Binder variants against a polymerase nucleotidyl transferase domain-containing protein

Target sequence: MDKSEALRISKGYLQRVRNSDLEFSEAWLFGSFAKGNQHDNSDIDLAIVLNSNTNHTFETEVKLMVIRKGEETIIEPHAFTKEEFDFRVPIVGQILKYGIKIEI

Starting binder sequence: QRPLTKHEQAAEAFGIRPEDVDRHLRRYRRSLRETGYLSGAELIGIAVFRRLFRMPVRVLAEKLEISERQVRRLLAEAERRLGV

This is the structural model for those sequences.
Amino acid sequence: MDKSEALRISKGYLQRVRNSDLEFSEAWLFGSFAKGNQHDNSDIDLAIVLNSNTNHTFETEVKLMVIRKGEETIIEPHAFTKEEFDFRVPIVGQILKYGIKIEI
Amino acid sequence: QRPLTKHEQAAEAFGIRPEDVDRHLRRYRRSLRETGYLSGAELIGIAVFRRLFRMPVRVLAEKLEISERQVRRLLAEAERRLGV
Repeated sequence: MDKSEALRISKGYLQRVRNSDLEFSEAWLFGSFAKGNQHDNSDIDLAIVLNSNTNHTFETEVKLMVIRKGEETIIEPHAFTKEEFDFRVPIVGQILKYGIKIEI
Repeated sequence: QRPLTKHEQAAEAFGIRPEDVDRHLRRYRRSLRETGYLSGAELIGIAVFRRLFRMPVRVLAEKLEISERQVRRLLAEAERRLGV
């Protein structure tokens, strides 16, 4: 699986998340698929930036995991609030520098 | 029947079983190495191992290949997300 296929799978998953009650403002592919150094065991790492009125709770984490279907089960969703999605946080800095913003 | 604790609820929702601990910890270690970061689900999994499966912090640190201090930081964040 390459970056293009990871993006296709990610877009399908994100459309289903948008069609649910869970609102997000941004999504980014990051990690090994975004860098192009993925291997057979790599997860698809997606950063999902929640809308301001959506809390980052256990129920949110459950929903993001259970929405995955079929080939989407290799997606590892990483939820962030807008406050958490700040370039001063090291992982967010890496996402903004090396990640690929996904247009939905 | 008593209500499940948050750790029990997480184990059921994410399919975390005691026999799969090593597989999960290898996956979490890989995430830390590749991204320096764990998802909310992965953080919560570490809390399940510590609190529900009673894994010592030292053992978690060995298997994740990080310090005990870092394990305690991850646990604090996980438990914040669980609301405990």

Every structure and binding outcome here is a computed prediction, and none has been measured.

1. Which is predicted to bind more tightly, a binder with Ala41→Tyr and Arg81→Val or the parent sequence, meaning the best design so far? The parent sequence, so neither change is kept. Its Ala41, in helix 3, rests against target Met65, while Arg81, in helix 5, hydrogen-bonds to target His56 and pairs with Glu61. Valine can make neither polar link, but the variant has no reliable pose and either change could be responsible.

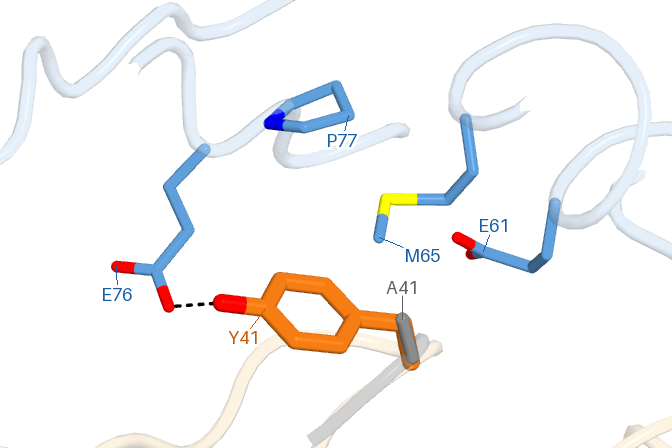
Ala41→Tyr, with the old side chain gray, the new one orange, and target Glu61, Met65, Glu76 and Pro77 blue. Each close-up shows one of several predicted models, with close polar atoms joined by dashes; the text follows the consensus of the predictions, so the two can differ.

2. Can the Phe14→Tyr variant out-bind the parent sequence? No, it is predicted to fall short. Phe14, in helix 1, nestles among target Phe58, Glu61, Val62 and Met65. An added hydroxyl may suit this largely greasy patch poorly, though its placement is uncertain.

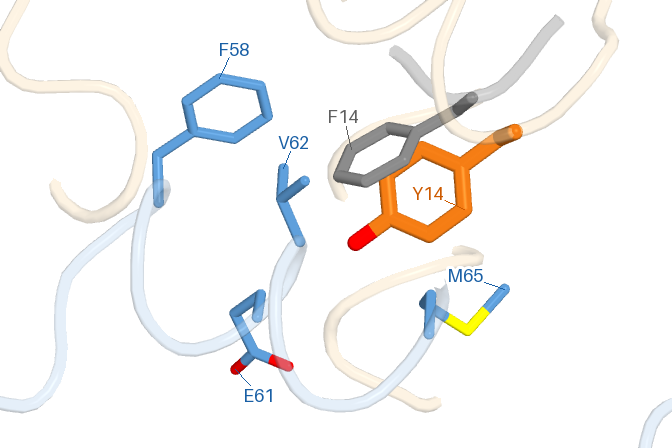
Phe14→Tyr beside target Phe58, Glu61, Val62 and Met65.

3. Are Phe14→Ile and Arg30→His together predicted to strengthen or weaken binding? To weaken it. Arg30, in helix 2, only grazes target His39 and Asn41, so losing the well-packed ring of binder Phe14 seems the likelier cause. There is no dependable pose to confirm this.

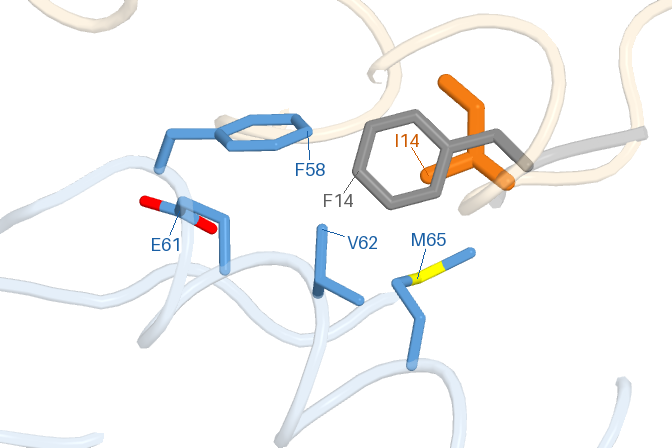
Phe14→Ile beside target Phe58, Glu61, Val62 and Met65.

4. What is the predicted verdict on Ser39→Thr? Detrimental. This loop serine hydrogen-bonds to target Glu76 and lies against His78. Threonine keeps the hydroxyl, so its extra methyl may crowd the site or bend the loop, but the model cannot place the variant with confidence.

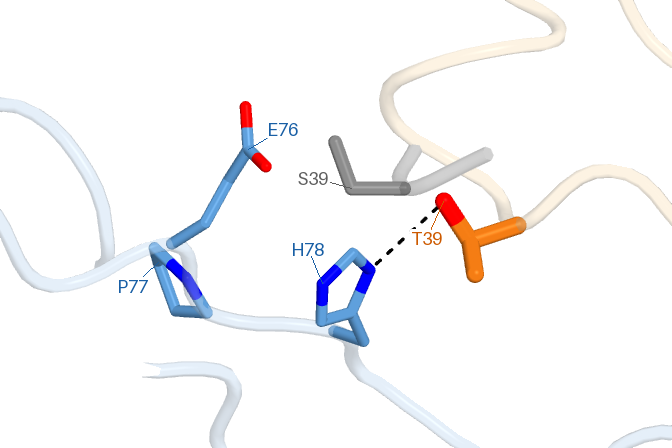
Ser39→Thr near target Glu76, Pro77 and His78.

5. Consider Lys6→Leu, Pro18→Arg and Tyr37→Arg. Do they raise, lower or preserve predicted binding? They lower it. Lys6, in helix 1, forms a salt bridge with target Glu59, and Pro18, in helix 2, has no steady partner. The binder's loop residue Tyr37 covers target His78, Phe80 and Ile91. Losing the charge pair or the ring could each matter, and the new contacts are unresolved.

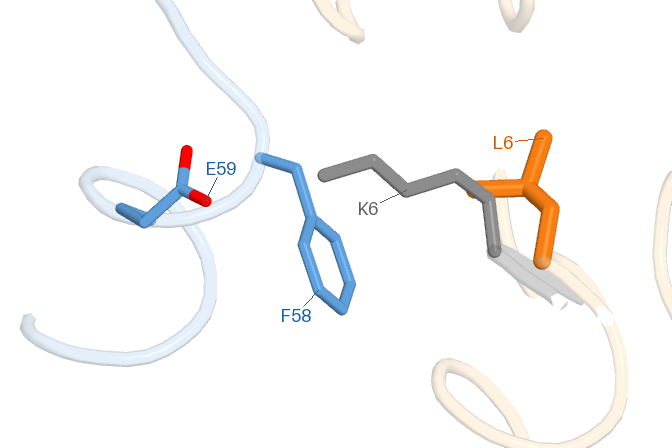
Lys6→Leu near target Phe58 and Glu59, with the variant laid onto the earlier design's pose.

6. Compare the variant carrying Ala10→Ile, Gly40→Asp and Ala41→Ser with the parent sequence: which is expected to bind more tightly? The parent sequence. Its Ala10, in helix 1, touches target Phe58. In helix 3, Gly40 skims target Glu61 and Ala41 meets target Met65. Aspartate may repel that glutamate, or isoleucine may be too bulky, but no trustworthy pose emerges.

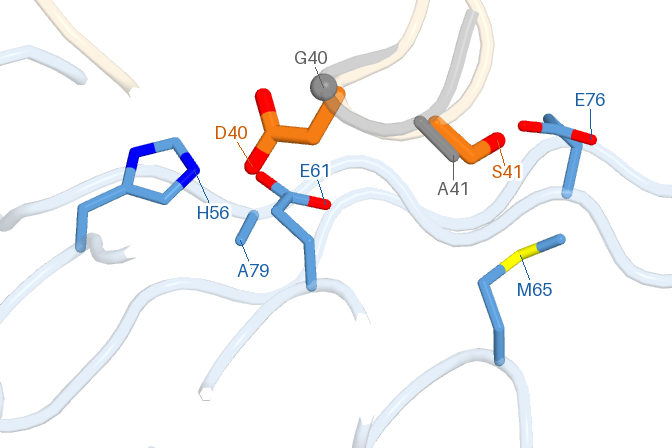
Ala41→Ser and Gly40→Asp, laid onto the earlier design's pose, near target His56, Glu61, Met65, Glu76 and Ala79.

7. Can a variant with Gln9→Arg, Ser31→Phe and Glu42→Gln out-bind the parent sequence? Yes, it is predicted to, and all three changes are carried forward. In helix 1, Arg9 keeps glutamine's contact with target Phe58 and adds a salt bridge to Glu59. In helix 2, Phe31 reaches target Phe30, Asp45 and His78, where serine had no lasting contact. In helix 3, Gln42 still lies against target Glu76 but no longer holds a negative charge near it and Asp43. Better packing and less repulsion plausibly both help, though no change is isolated.

Elsewhere, binder Arg27 gains a salt bridge to target Asp43, and binder Lys6 shifts from target Glu59 to Phe58. Binder Ala13 and Phe14 ease away from target Val62 and Phe58, respectively.

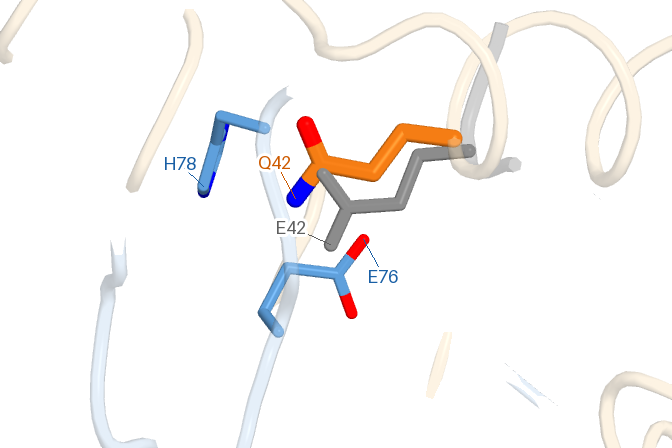
Glu42→Gln beside target Glu76 and His78.

8. Are Ile44→Leu and Leu82→Asp predicted to strengthen or weaken binding? To weaken it. Ile44, in helix 3, sits against target Phe58 and Glu61, and Leu82, in helix 5, meets the same Phe58. A carboxylate is probably unwelcome beside that ring, although leucine's different branching may also count. The variant's pose is uncertain.

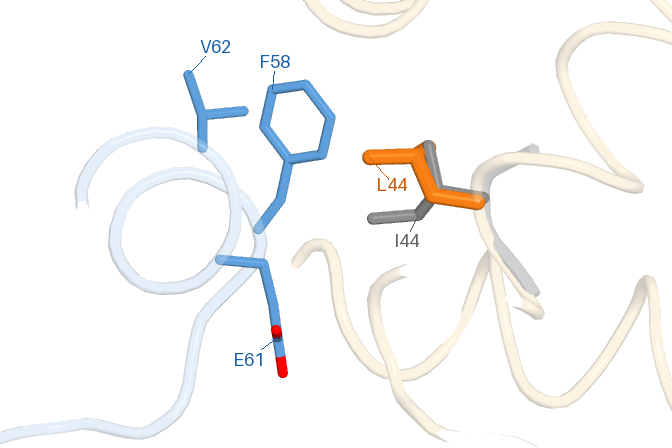
Ile44→Leu near target Phe58, Glu61 and Val62.

9. What is the computed verdict on Ala13→Pro, Phe14→Leu and Phe31→Ile? Strongly detrimental. Ala13 only brushes the target, but proline could disrupt helix 1. The other changes remove rings from two target patches, one at Glu61, Val62 and Met65, the other at Phe30, Asp45 and His78. No reliable pose helps to separate these effects.

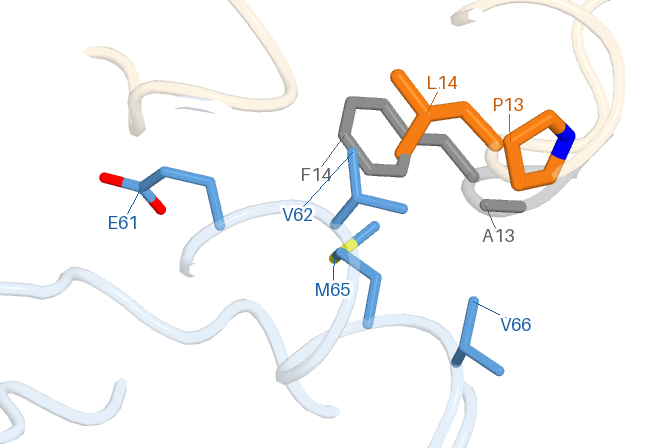
Phe14→Leu and Ala13→Pro near target Glu61, Val62, Met65 and Val66.

10. Consider Lys6→Val, Arg9→Lys and Phe14→Gly. Do they raise, lower or preserve predicted binding? They lower it sharply. Binder Lys6 and Arg9 both lean on target Phe58, and the arginine also pairs with target Glu59. Lysine retains that charge, whereas glycine removes all side-chain packing at position 14 and may loosen the helix. That makes glycine the main suspect, though the new contacts are unknown.

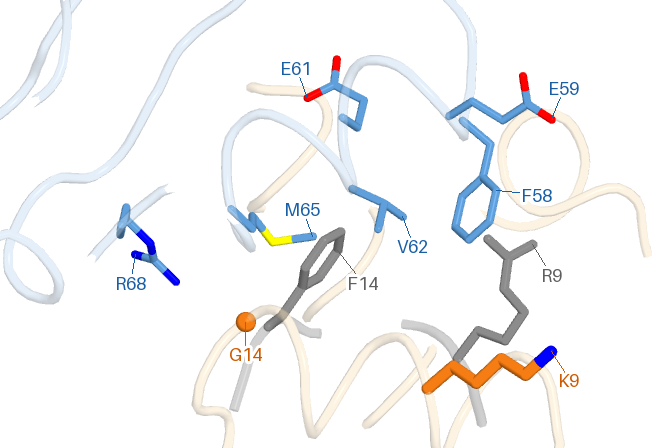
Phe14→Gly and Arg9→Lys near target Phe58, Glu59, Glu61, Val62 and Met65.

11. Which is predicted to bind more tightly, the parent sequence or a variant with Lys6→Val, Ile44→Phe and Leu82→Phe? The parent sequence, by far. All three original side chains touch target Phe58. Shortening one and enlarging two may upset the fit around it, but this step yields no convincing pose and singles out no change.

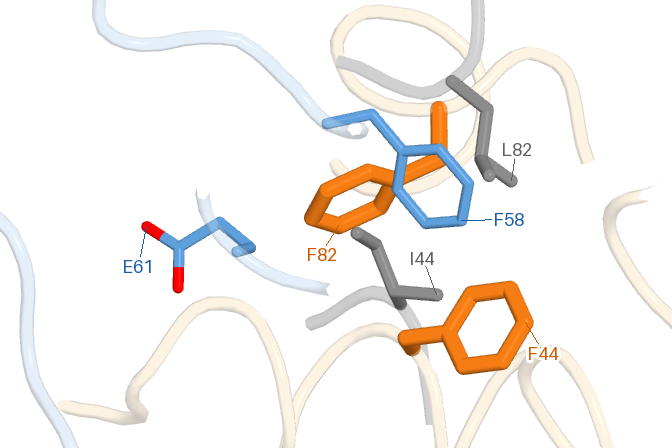
Ile44→Phe and Leu82→Phe beside target Phe58 and Glu61.

12. Can the variant with only Lys6→Leu out-bind the parent sequence? No, its predicted binding is weaker. Lysine lays its long side chain against target Phe58, and its charge may suit the acidic surroundings. Leucine is shorter and neutral, and where it would sit is unclear.

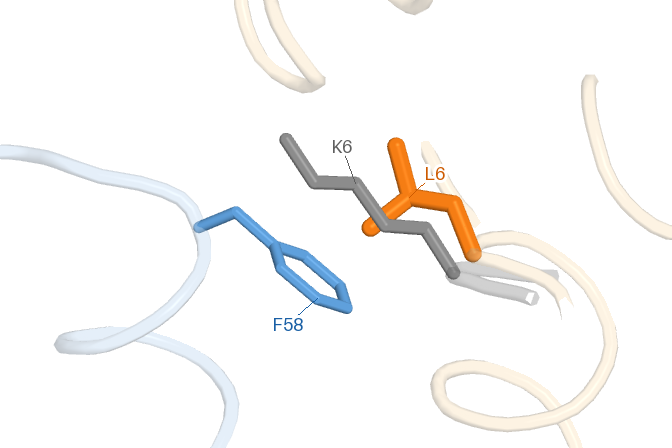
Lys6→Leu beside target Phe58.

13. Are Arg27→Asn and Ala41→Tyr predicted to strengthen or weaken binding? To strengthen it, and both join the parent sequence. Where alanine met only target Met65, Tyr41 also spans target Glu76, Pro77 and His78 and hydrogen-bonds to Glu76. Asn27, in helix 2, gives up the salt bridge to target Asp43 and hardly reaches it. Binder Ser39 moves its hydrogen bond from target Glu76 to His78, while binder Tyr37 and Gln42 lose their packing against target His78 and Glu76, respectively.

The tyrosine's broad contact plausibly outweighs these losses, though it is never tested alone. Its presence in step 1 suggests that the setback there came from Arg81→Val or the different background.

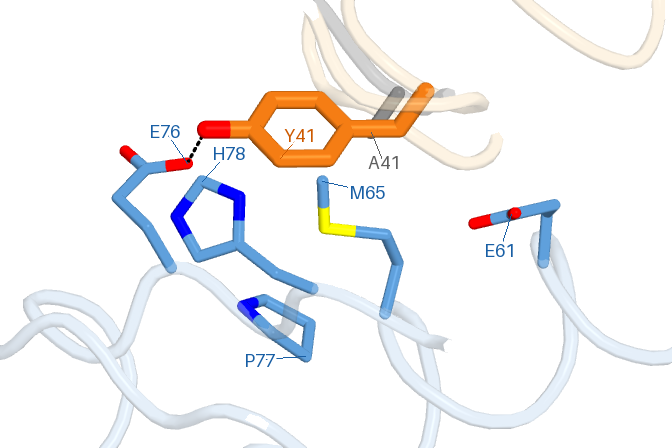
Ala41→Tyr among target Glu61, Met65, Glu76, Pro77 and His78.

14. What is the predicted verdict on Ala13→Val? Strongly detrimental. Both side chains touch target Val62. Farther off, binder Tyr41 loses target Pro77 and His78, while binder Arg81 gains a hydrogen bond to target His56. The branched valine may nudge the binder out of position, but the contacts do not fully explain so large a drop.

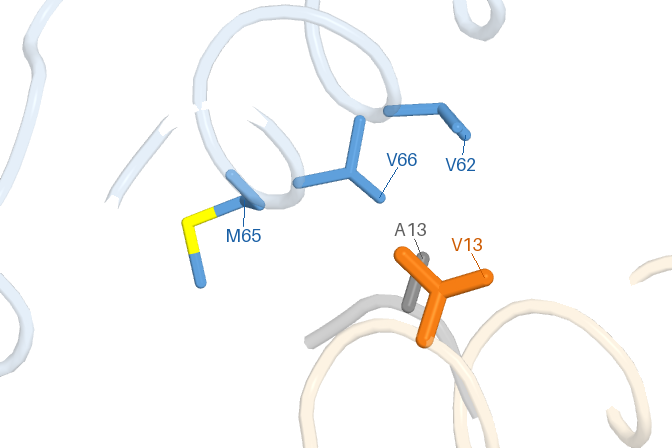
Ala13→Val beside target Val62, Met65 and Val66.

15. Consider Leu82→Phe alone. Does it raise, lower or preserve predicted binding? It raises it greatly and is carried forward. Leucine reached only target Phe58, whereas the ring lies across target His56, Thr57, Phe58 and Glu61, probably filling that surface better. Binder Phe31 also gains contact with target Ile91, binder Tyr41 a backbone hydrogen bond to target Glu61, and binder Arg81 a salt bridge to target Glu84. The loss in step 11 therefore likely arose from the other changes or their combination with this one.

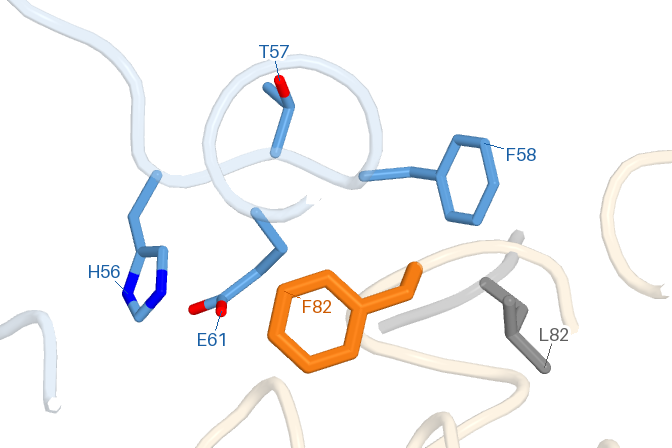
Leu82→Phe beside target His56, Thr57, Phe58 and Glu61.

16. Compare the Gly40→His variant with the parent sequence: which is expected to bind more tightly? The parent sequence. Glycine scarcely meets target Glu61, while histidine presses against target His56 and Glu61 and hydrogen-bonds to the backbone of Ala79. However, binder Phe14 loses target Val62. The added bulk may cost more in overall fit than the new contacts repay.

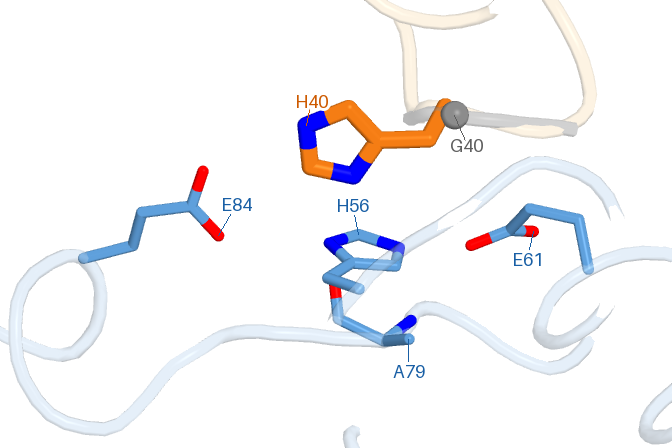
Gly40→His near target His56, Glu61, Ala79 and Glu84.

17. Can a variant with Tyr41→Ser and Arg51→Tyr out-bind the parent sequence? No, it is predicted to fall short. Ser41 keeps the hydrogen bonds to target Glu61 and Glu76 but loses the ring's packing across Met65, Glu76, Pro77 and His78. Binder Phe31 also parts from target Ile91. Position 51, in helix 3, makes no steady target contact in either form, so the missing ring is the likelier cause.

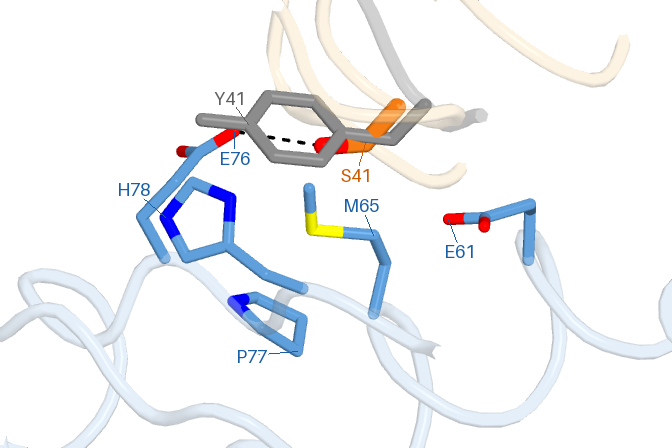
Tyr41→Ser among target Glu61, Met65, Glu76, Pro77 and His78.

The best design overall comes from step 15 and is predicted to bind far better than the start, with a confidently modelled interface. It carries Gln9→Arg, Arg27→Asn, Ser31→Phe, Ala41→Tyr, Glu42→Gln and Leu82→Phe.

Final binder sequence: QRPLTKHERAAEAFGIRPEDVDRHLRNYRRFLRETGYLSGYQLIGIAVFRRLFRMPVRVLAEKLEISERQVRRLLAEAERRFGV

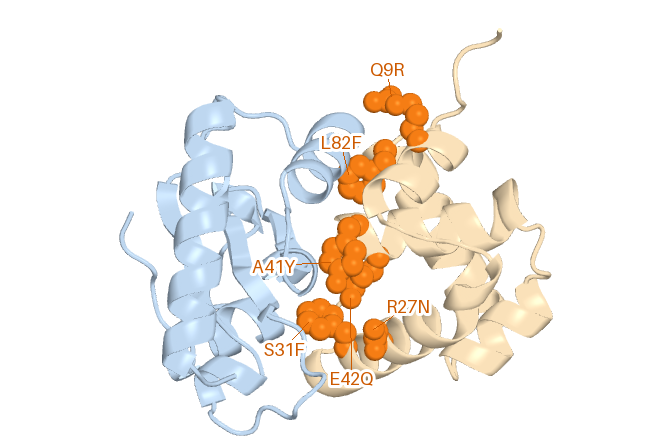
The whole final complex, with the target pale blue, the binder pale orange and side chains that differ from the start as orange spheres.

What does this target want from a binder? The predictions favor aromatic side chains at several sites: Phe82 over target His56 to Phe58, Phe14 against target Val62 and Met65, Tyr41 across target Met65 and Glu76 to His78, and Phe31 and Tyr37 around target Ile91. Single changes support Phe82 and Phe14, while the others rest on combined changes. Binder Ala10 and Ile44 add packing around target Phe58. Near the target's acidic residues, the favored binder has positive Lys6, Arg9 and Arg81 and neutral Gln42.

The predictions also favor keeping binder Ala13, Ser39 and Gly40 small. They argue against a hydroxyl on the ring at position 14 and, less directly, against acidic side chains at 40, 42 or 82, a ring at 44, or hydrogen bonds without packing at 41.